# A minibinder interface on the UPF0310 protein MTUNDRAET4_1527

The surface covered by the binder comprised a tryptophan-bearing helix, neighbouring strands and loops, and several arginines. It belonged to the target, the UPF0310 protein MTUNDRAET4_1527 from Hyphomicrobiales. All structures and outcomes were computed, not measured.

Target sequence: MTRYWIGVASRDHVKAAETGGFCQFCHGREARVRKLSAGDGVVYYSPRERMGEGALIRAFTAIGRVRPGTACHAEQSGCFHPWRRDIDYQPTKEAPITPLLGQLSFSRENQNWGWLMRQGFFEITQADFDTIAIAMEYRFPSQQSINSQTNGAIPTEIG

Starting 64-residue minibinder: DFEEYTFKDLLDEFGGDREALLNQLRFVYNIIKATDPEDDDYDELWEIYDDMKSQYEKYFEENQ

Predicted structure:
Amino acid sequence: MTRYWIGVASRDHVKAAETGGFCQFCHGREARVRKLSAGDGVVYYSPRERMGEGALIRAFTAIGRVRPGTACHAEQSGCFHPWRRDIDYQPTKEAPITPLLGQLSFSRENQNWGWLMRQGFFEITQADFDTIAIAMEYRFPSQQSINSQTNGAIPTEIG
Amino acid sequence: DFEEYTFKDLLDEFGGDREALLNQLRFVYNIIKATDPEDDDYDELWEIYDDMKSQYEKYFEENQ
């Protein structure tokens, strides 16, 4: 059964992970990465542009599916063993969380959703994933395209 | 463990409002009280609560 997840990271860290094609977990989170199965949906929420600084974004910034394969880790000095799982990210638009708060099951009847984000990674329902995915204009892999028409507007160019 | 969602992020997302943050703490505490102590999530809930409470107290002592 396919499972769905929110990961939480600053936008710059999410874009680095998206470019690298992975999601990453720090020391002590090995059990979380092992819960991911191929085909699971993963979406990242970013509160801010950069960790500890930068502008508030409050948006979902990357979305994708867990690729076939297994978790892997990089060895670092001391006791650090960051864990990664390969993600097939889809290029989408980013979607602010605020307009979705009335629809998402973890926030629509509970203003106190901030503690979930403090977890850094948590499971969500398929319905919540779908709500976020639609807002991000994600193309669902098992259905025909929702947008069957393309009206190409030729941009006006002066240079 | 290092968390990508910092206490500053929580503060800023909820307007720096002392009462709003206290309500977050109360909410987590109520979840813990309703959770079976043998549940796999019980210890993690306490870790989240203790961290949030510690940072809440530190921040508002420093800004009084």

Each candidate introduced replacements into the current lead, the best binder up to that point.

## The amino-terminal loop and helical face

The first candidate was Glu4His/Gln24Val/Leu45Arg. Binder loop residue Glu4 had hydrogen-bonded to target His13, and Gln24, in helix 2, to the backbone of target Gly114 and Trp115; Leu45, in helix 3, had rested against that tryptophan. Following these replacements, predicted binding was far weaker. No reliable pose emerged to explain why.

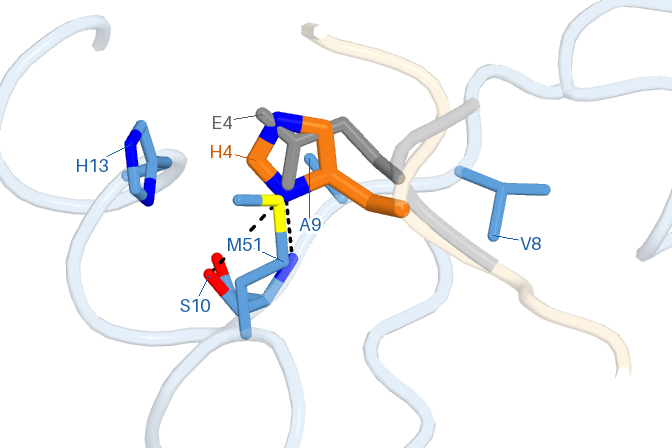
Glu4His near target Ala9 and His13, with the old side chain gray, the new one orange and target residues blue. Throughout, dashed lines are the polar contacts of just the one model drawn; the description keeps to bonds found in a majority of the models.

In Asp9Glu/Gln24Glu/Ile48Lys, Gln24 changed alongside Asp9 of helix 1, which had paired with target Arg48, and Ile48 of helix 3, which had touched target Gln119. This variant was predicted to lose much affinity. It could not be placed confidently, and no single replacement could be blamed.

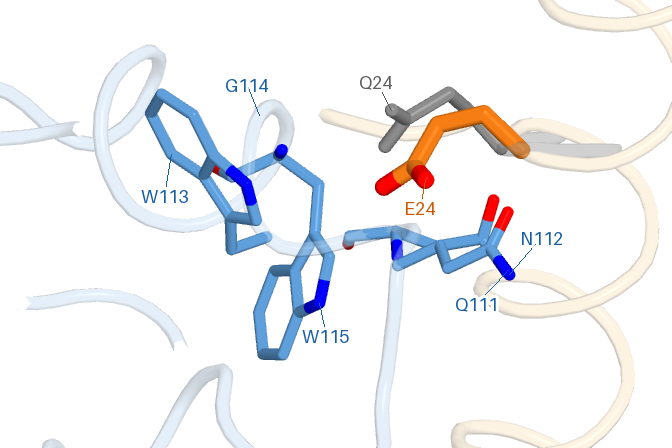
Gln24Glu, overlaid on the earlier pose, beside target Gln111 through Trp115.

Gln24Glu/Phe27Arg also altered a helix 2 ring that had contacted target Asn110, Asn112 and Trp115. With this pair, affinity was expected to fall sharply. The pose was again uncertain. Every candidate so far had removed the amide at binder position 24, a plausible shared cause.

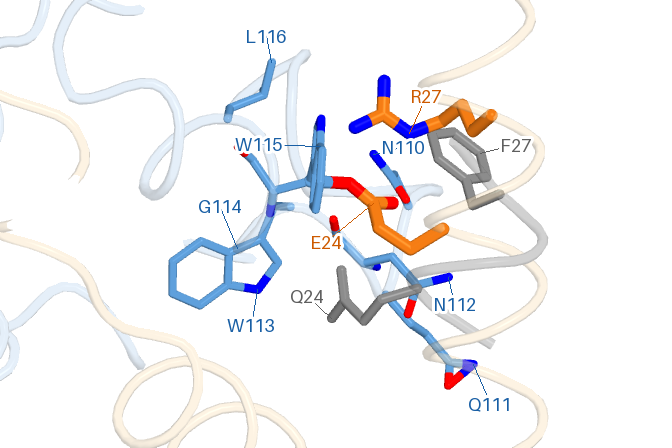
Gln24Glu/Phe27Arg near target Asn110, Asn112 and Trp115.

Glu13Asp shortened a helix 1 residue that had hydrogen-bonded to target Tyr45 and formed a salt bridge with target Arg58. With it included, the binder was predicted to outbind the current lead, and it was carried forward. Asp13 kept both interactions, added a backbone hydrogen bond to target Arg58 and touched target Trp113. The shorter acid probably let the helix sit closer.

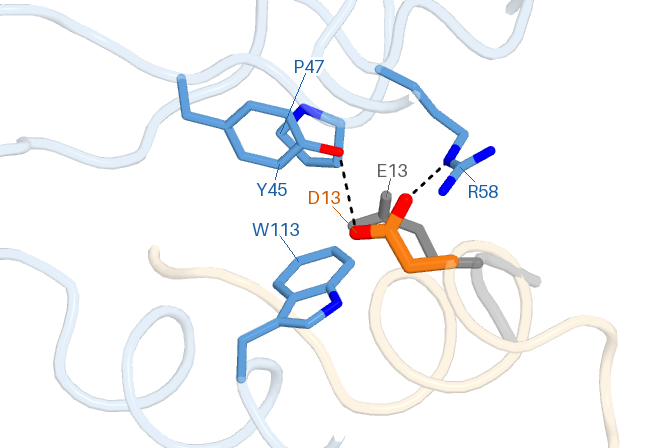
Glu13Asp among target Tyr45, Arg58 and Trp113.

Before Glu4His/Asn23Ser/Val28Ala, Glu4 lacked a steady partner in the current lead, while in helix 2 Asn23 grazed target Asn112 and Val28 met target Trp115. Taken together, the replacements appeared to favor modelled binding, and all were retained. Ser23 hydrogen-bonded to target Asn112, Ala28 kept the tryptophan contact, and His4 brushed target Val8. Binder Gln24 also gained a bond to the target Gln111 backbone. The added hydrogen bonds may have helped, although no replacement was isolated.

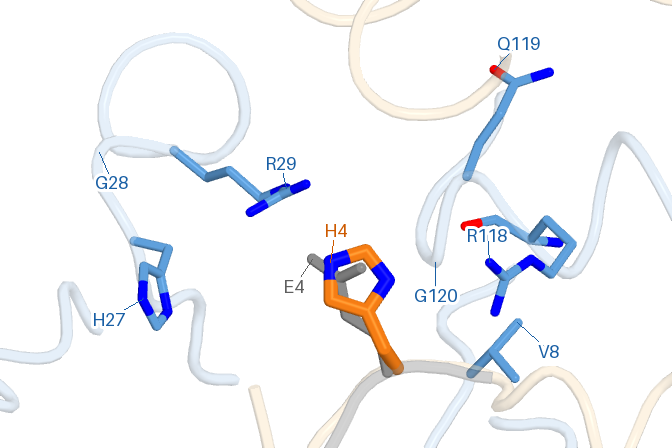
Glu4His near target Val8, His27 and Arg118.

Asp1Met/Ile32Leu changed the terminal residue, hydrogen-bonded to target His27, and a helix 2 residue lying against target Trp115. Carrying both, the modelled complex appeared about as stable as the current lead, which was kept. Met1 lost the hydrogen bond, suggesting it was dispensable, while Leu32 preserved the packing.

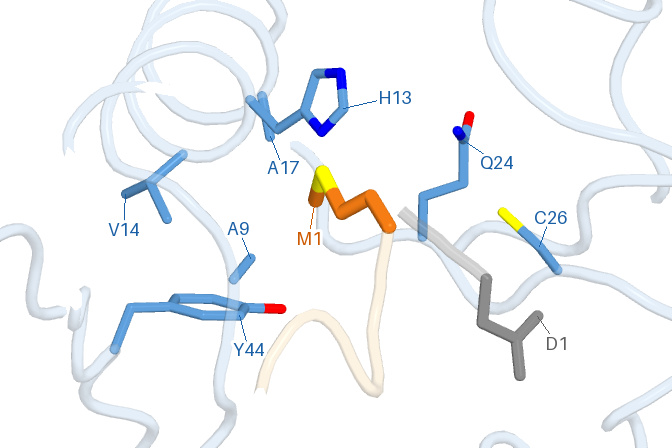
Asp1Met near target His13 and Cys26, with the old binder overlaid on the new pose.

## Helix 2 and the surrounding loops

Gln24Asn/Ile31Gln shortened the amide bonded to the target backbone and replaced a helix 2 isoleucine that had no steady contact. Following these replacements, predicted binding was stronger, and the candidate became the current lead. Asn24 kept the bonds to target Gln111, Gly114 and Trp115, while Gln31 hydrogen-bonded to target Trp115 and Gln119. Either a snugger amide or the new polar contacts could have been responsible.

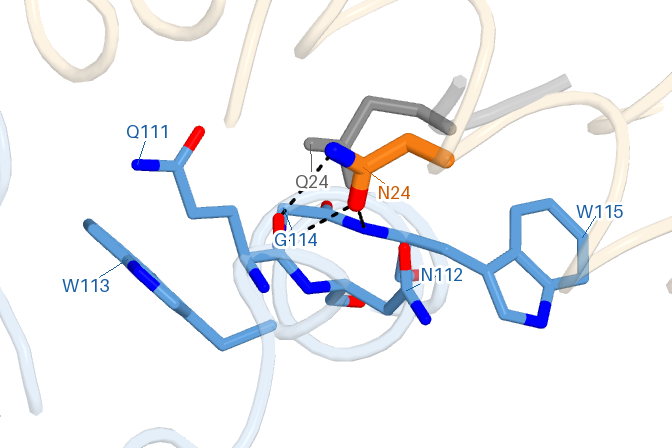
Gln24Asn beside target Gln111, Gly114 and Trp115.

Tyr5Trp/Asp40Asn involved two binder loops. Tyr5 had nestled among target Val8, Pro47, Met117 and Arg118, while Asp40 had skimmed target Ala31 and Arg34. The variant was predicted to lose much affinity. Trp5 kept the packing but lost a backbone hydrogen bond to target Arg118, and Asn40 leaned on target Ala31. The larger ring may have displaced the backbone.

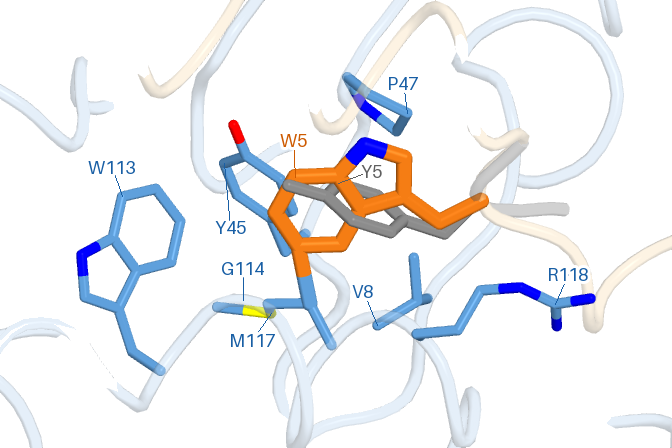
Tyr5Trp among target Val8, Pro47, Met117 and Arg118.

Asn24Ser changed only the residue bonded to the backbone of target Gln111, Gly114 and Trp115. With serine there, affinity was expected to drop steeply. Only the bond to target Gln111 survived, probably because a short hydroxyl could not span the same backbone groups as an amide.

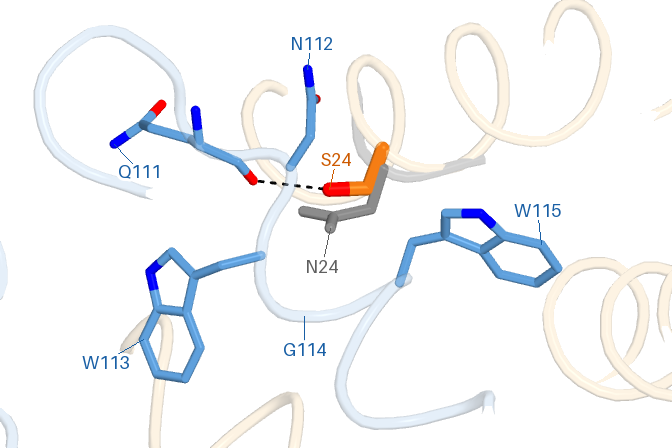
Asn24Ser beside target Gln111 through Trp115.

Ser23Thr/Gln31Ile/Tyr49Ile altered the serine bonded to target Asn112, the glutamine bonded to target Trp115 and Gln119, and a helix 3 tyrosine against that tryptophan. With these included, the binder was predicted to fall far short of the current lead. Both isoleucines touched target Trp115, but the hydrogen bonds from binder positions 23 and 31 disappeared. Nonpolar contact seemed a poor substitute.

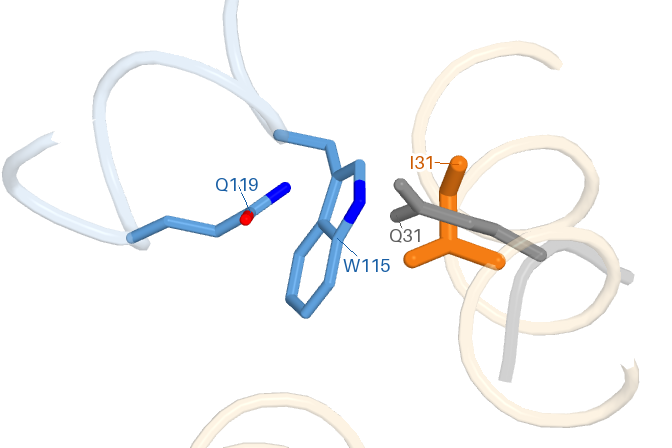
Gln31Ile beside target Trp115 and Gln119.

## The amino-terminal edge

His4Glu restored the starting residue where histidine now lay against target Ala9 and His13. Taken on its own, it appeared neutral for predicted binding and was not adopted. Glu4 gained hydrogen bonds to target Ser10 and His13, so the contacts did not explain the unchanged outcome.

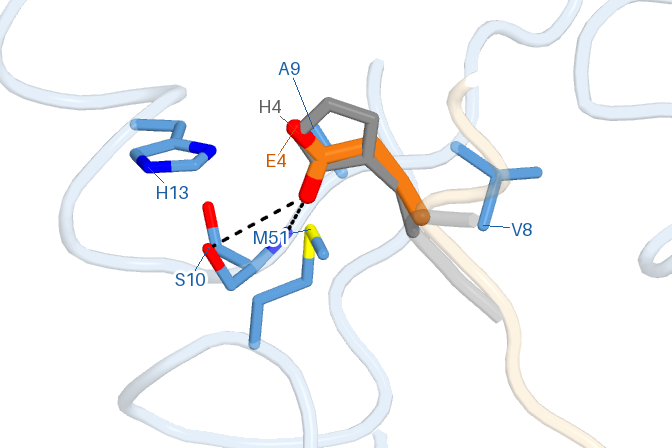
His4Glu near target Ala9, Ser10 and His13.

Asp1Ala removed an acid that now only brushed target Met51 and Gly78. Carrying it, the modelled complex appeared about as stable as the current lead, which stood. Ala1 also made only glancing contacts, consistent with a loosely held terminus.

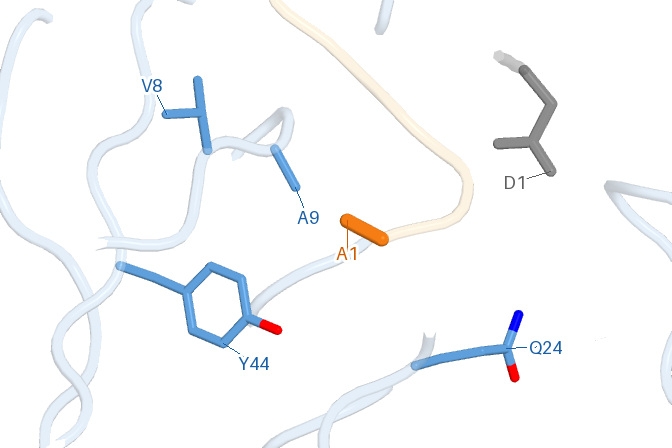
Asp1Ala near target Val8 and Ala9, with the old binder overlaid on the new pose.

Phe2Met replaced a ring resting on target Cys26 and His27. Following this replacement, predicted binding was about as strong as before, and the current lead remained. Met2 merely grazed target His27 and Met51, suggesting that the ring had contributed little.

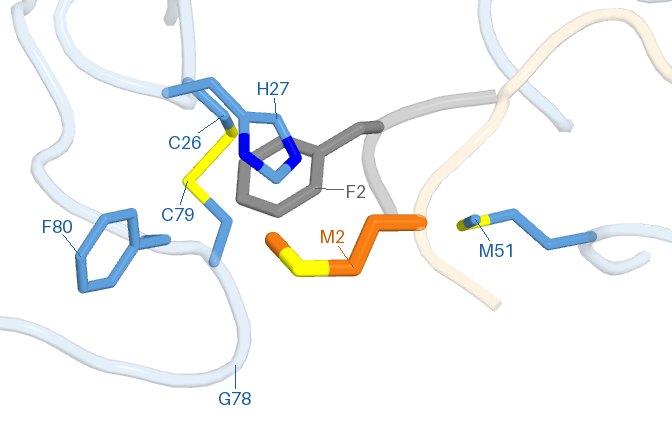
Phe2Met near target Cys26, His27 and Met51.

Phe2Gly/His4Tyr/Glu44Asp changed that same ring, the histidine against target Ala9 and His13, and a helix 3 acid paired with target Arg29 and Arg32. The variant was predicted to keep roughly the affinity of the current lead and was not retained. Gly2 made little contact, Tyr4 met target Arg29 and Gly120, and Asp44 lost the salt bridges. Those bridges were perhaps dispensable, or offset by the new packing.

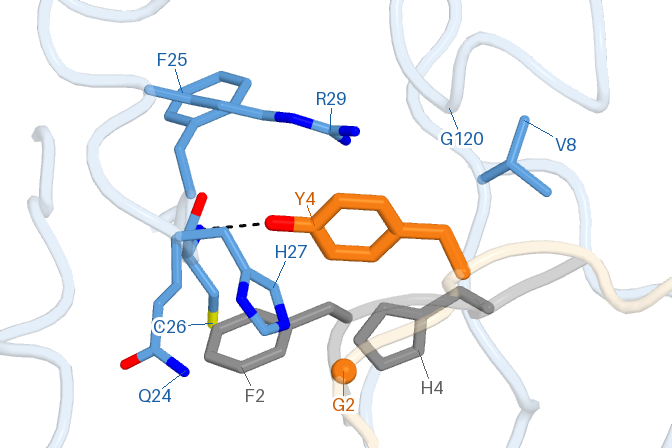
Phe2Gly/His4Tyr near target His27, Arg29 and Gly120.

## Helix 1 and the central contacts

Phe2Tyr/Asp12Ala/Asp13Thr altered the ring on target Cys26 and His27, plus helix 1 acids paired with target Arg48 and Arg58, respectively. With these replacements, affinity was expected to decrease. Both salt bridges vanished, as did the hydrogen bond to target Tyr45. New backbone bonds, from Tyr2 to target Arg118 and from Ala12 to target Arg58, apparently did not compensate for the lost charges.

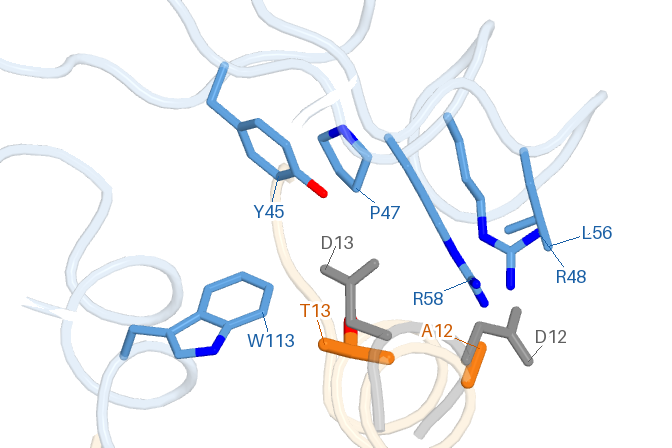
Asp12Ala/Asp13Thr near target Tyr45, Arg48 and Arg58.

Phe2Leu/Asp13Pro replaced the same ring and the aspartate bonded to target Tyr45 and Arg58. With both included, the binder was predicted to underperform the current lead by a wide margin. Leu2 had no steady partner, Pro13 retained only its contact with target Trp113, and binder Tyr5 lost several interactions. Proline, lacking both charge and a backbone NH, may also have distorted helix 1.

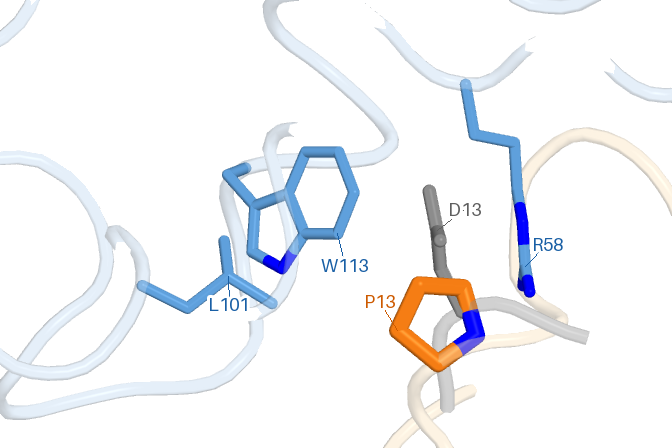
Asp13Pro near target Arg58 and Trp113, with the old binder overlaid on the new pose.

In Tyr5Met/Phe7Trp/Phe27Arg, Tyr5 had occupied its niche beside target Val8, Phe7 of helix 1 had grazed target Arg118, and Phe27 had covered target Asn112 and Trp115. Carrying these replacements, the modelled complex appeared less stable than the current lead. Met5 lost target Val8, Trp7 remained peripheral, and Arg27 added hydrogen bonds to target Asn112 and the target Phe106 backbone. Lost aromatic packing may have outweighed those gains.

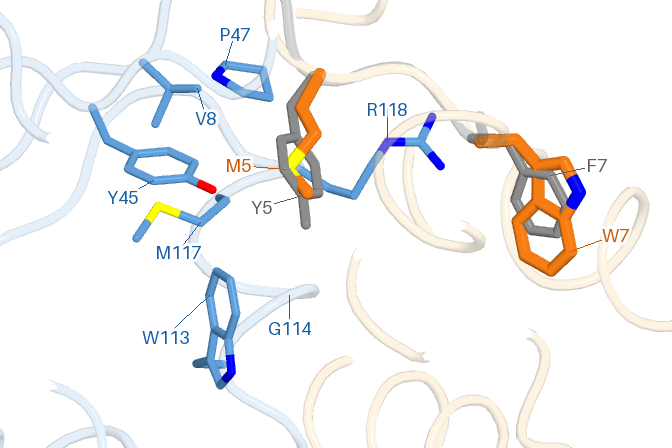
Tyr5Met/Phe7Trp near target Val8, Pro47 and Arg118.

Asn24Trp put an indole in place of the amide bonded to the target backbone. Following this replacement, predicted binding was far weaker. Trp24 lay against target Asn112, Gly114, Trp115 and Arg118 but lost the amide's hydrogen bonds, suggesting that broader contact could not replace precise polar pairing.

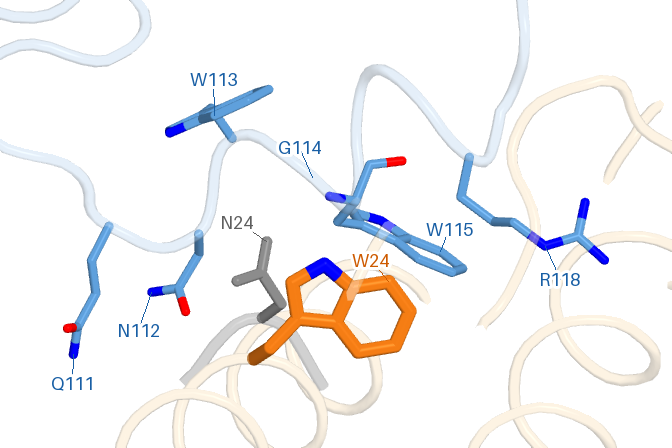
Asn24Trp beside target Asn112, Gly114, Trp115 and Arg118.

## The whole interface

The best design carried Glu4His/Glu13Asp/Asn23Ser/Gln24Asn/Val28Ala/Ile31Gln. It had a confidently modelled interface and was predicted to bind far better than the starting binder.

Final sequence: DFEHYTFKDLLDDFGGDREALLSNLRFAYNQIKATDPEDDDYDELWEIYDDMKSQYEKYFEENQ

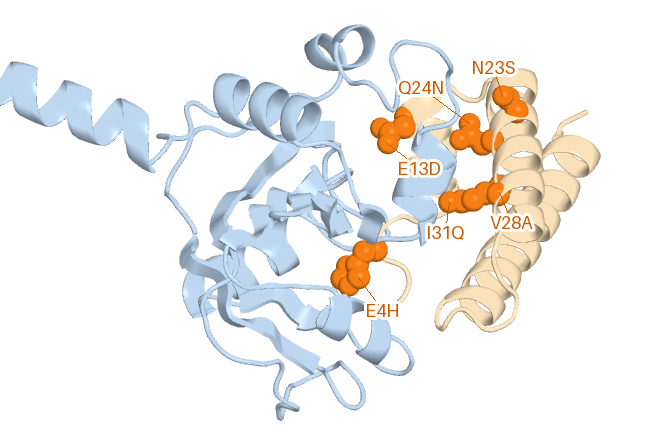
The final complex, with the target pale blue, the binder pale orange and side chains differing from the start as orange spheres.

The predictions most clearly favored an amide at binder position 24, bonded to the backbone of target Gln111, Gly114 and Trp115. Around target Trp115, they favored a nonpolar cradle including binder Phe27, Leu45, Ile48 and Tyr49, edged by hydrogen bonds from Ser23 and Gln31, although these positions were only changed in combinations. Helix 1 suited acids facing target Arg48 and Arg58, especially aspartate at position 13, while tyrosine remained preferred at binder position 5.

Binder positions 1, 2 and 4 tolerated varied side chains. The changes to avoid were loss of the position 24 amide and, on less direct evidence, removal of the helix 1 acids, proline at position 13, replacement of Tyr5, and positive charges in the cradle around target Trp115.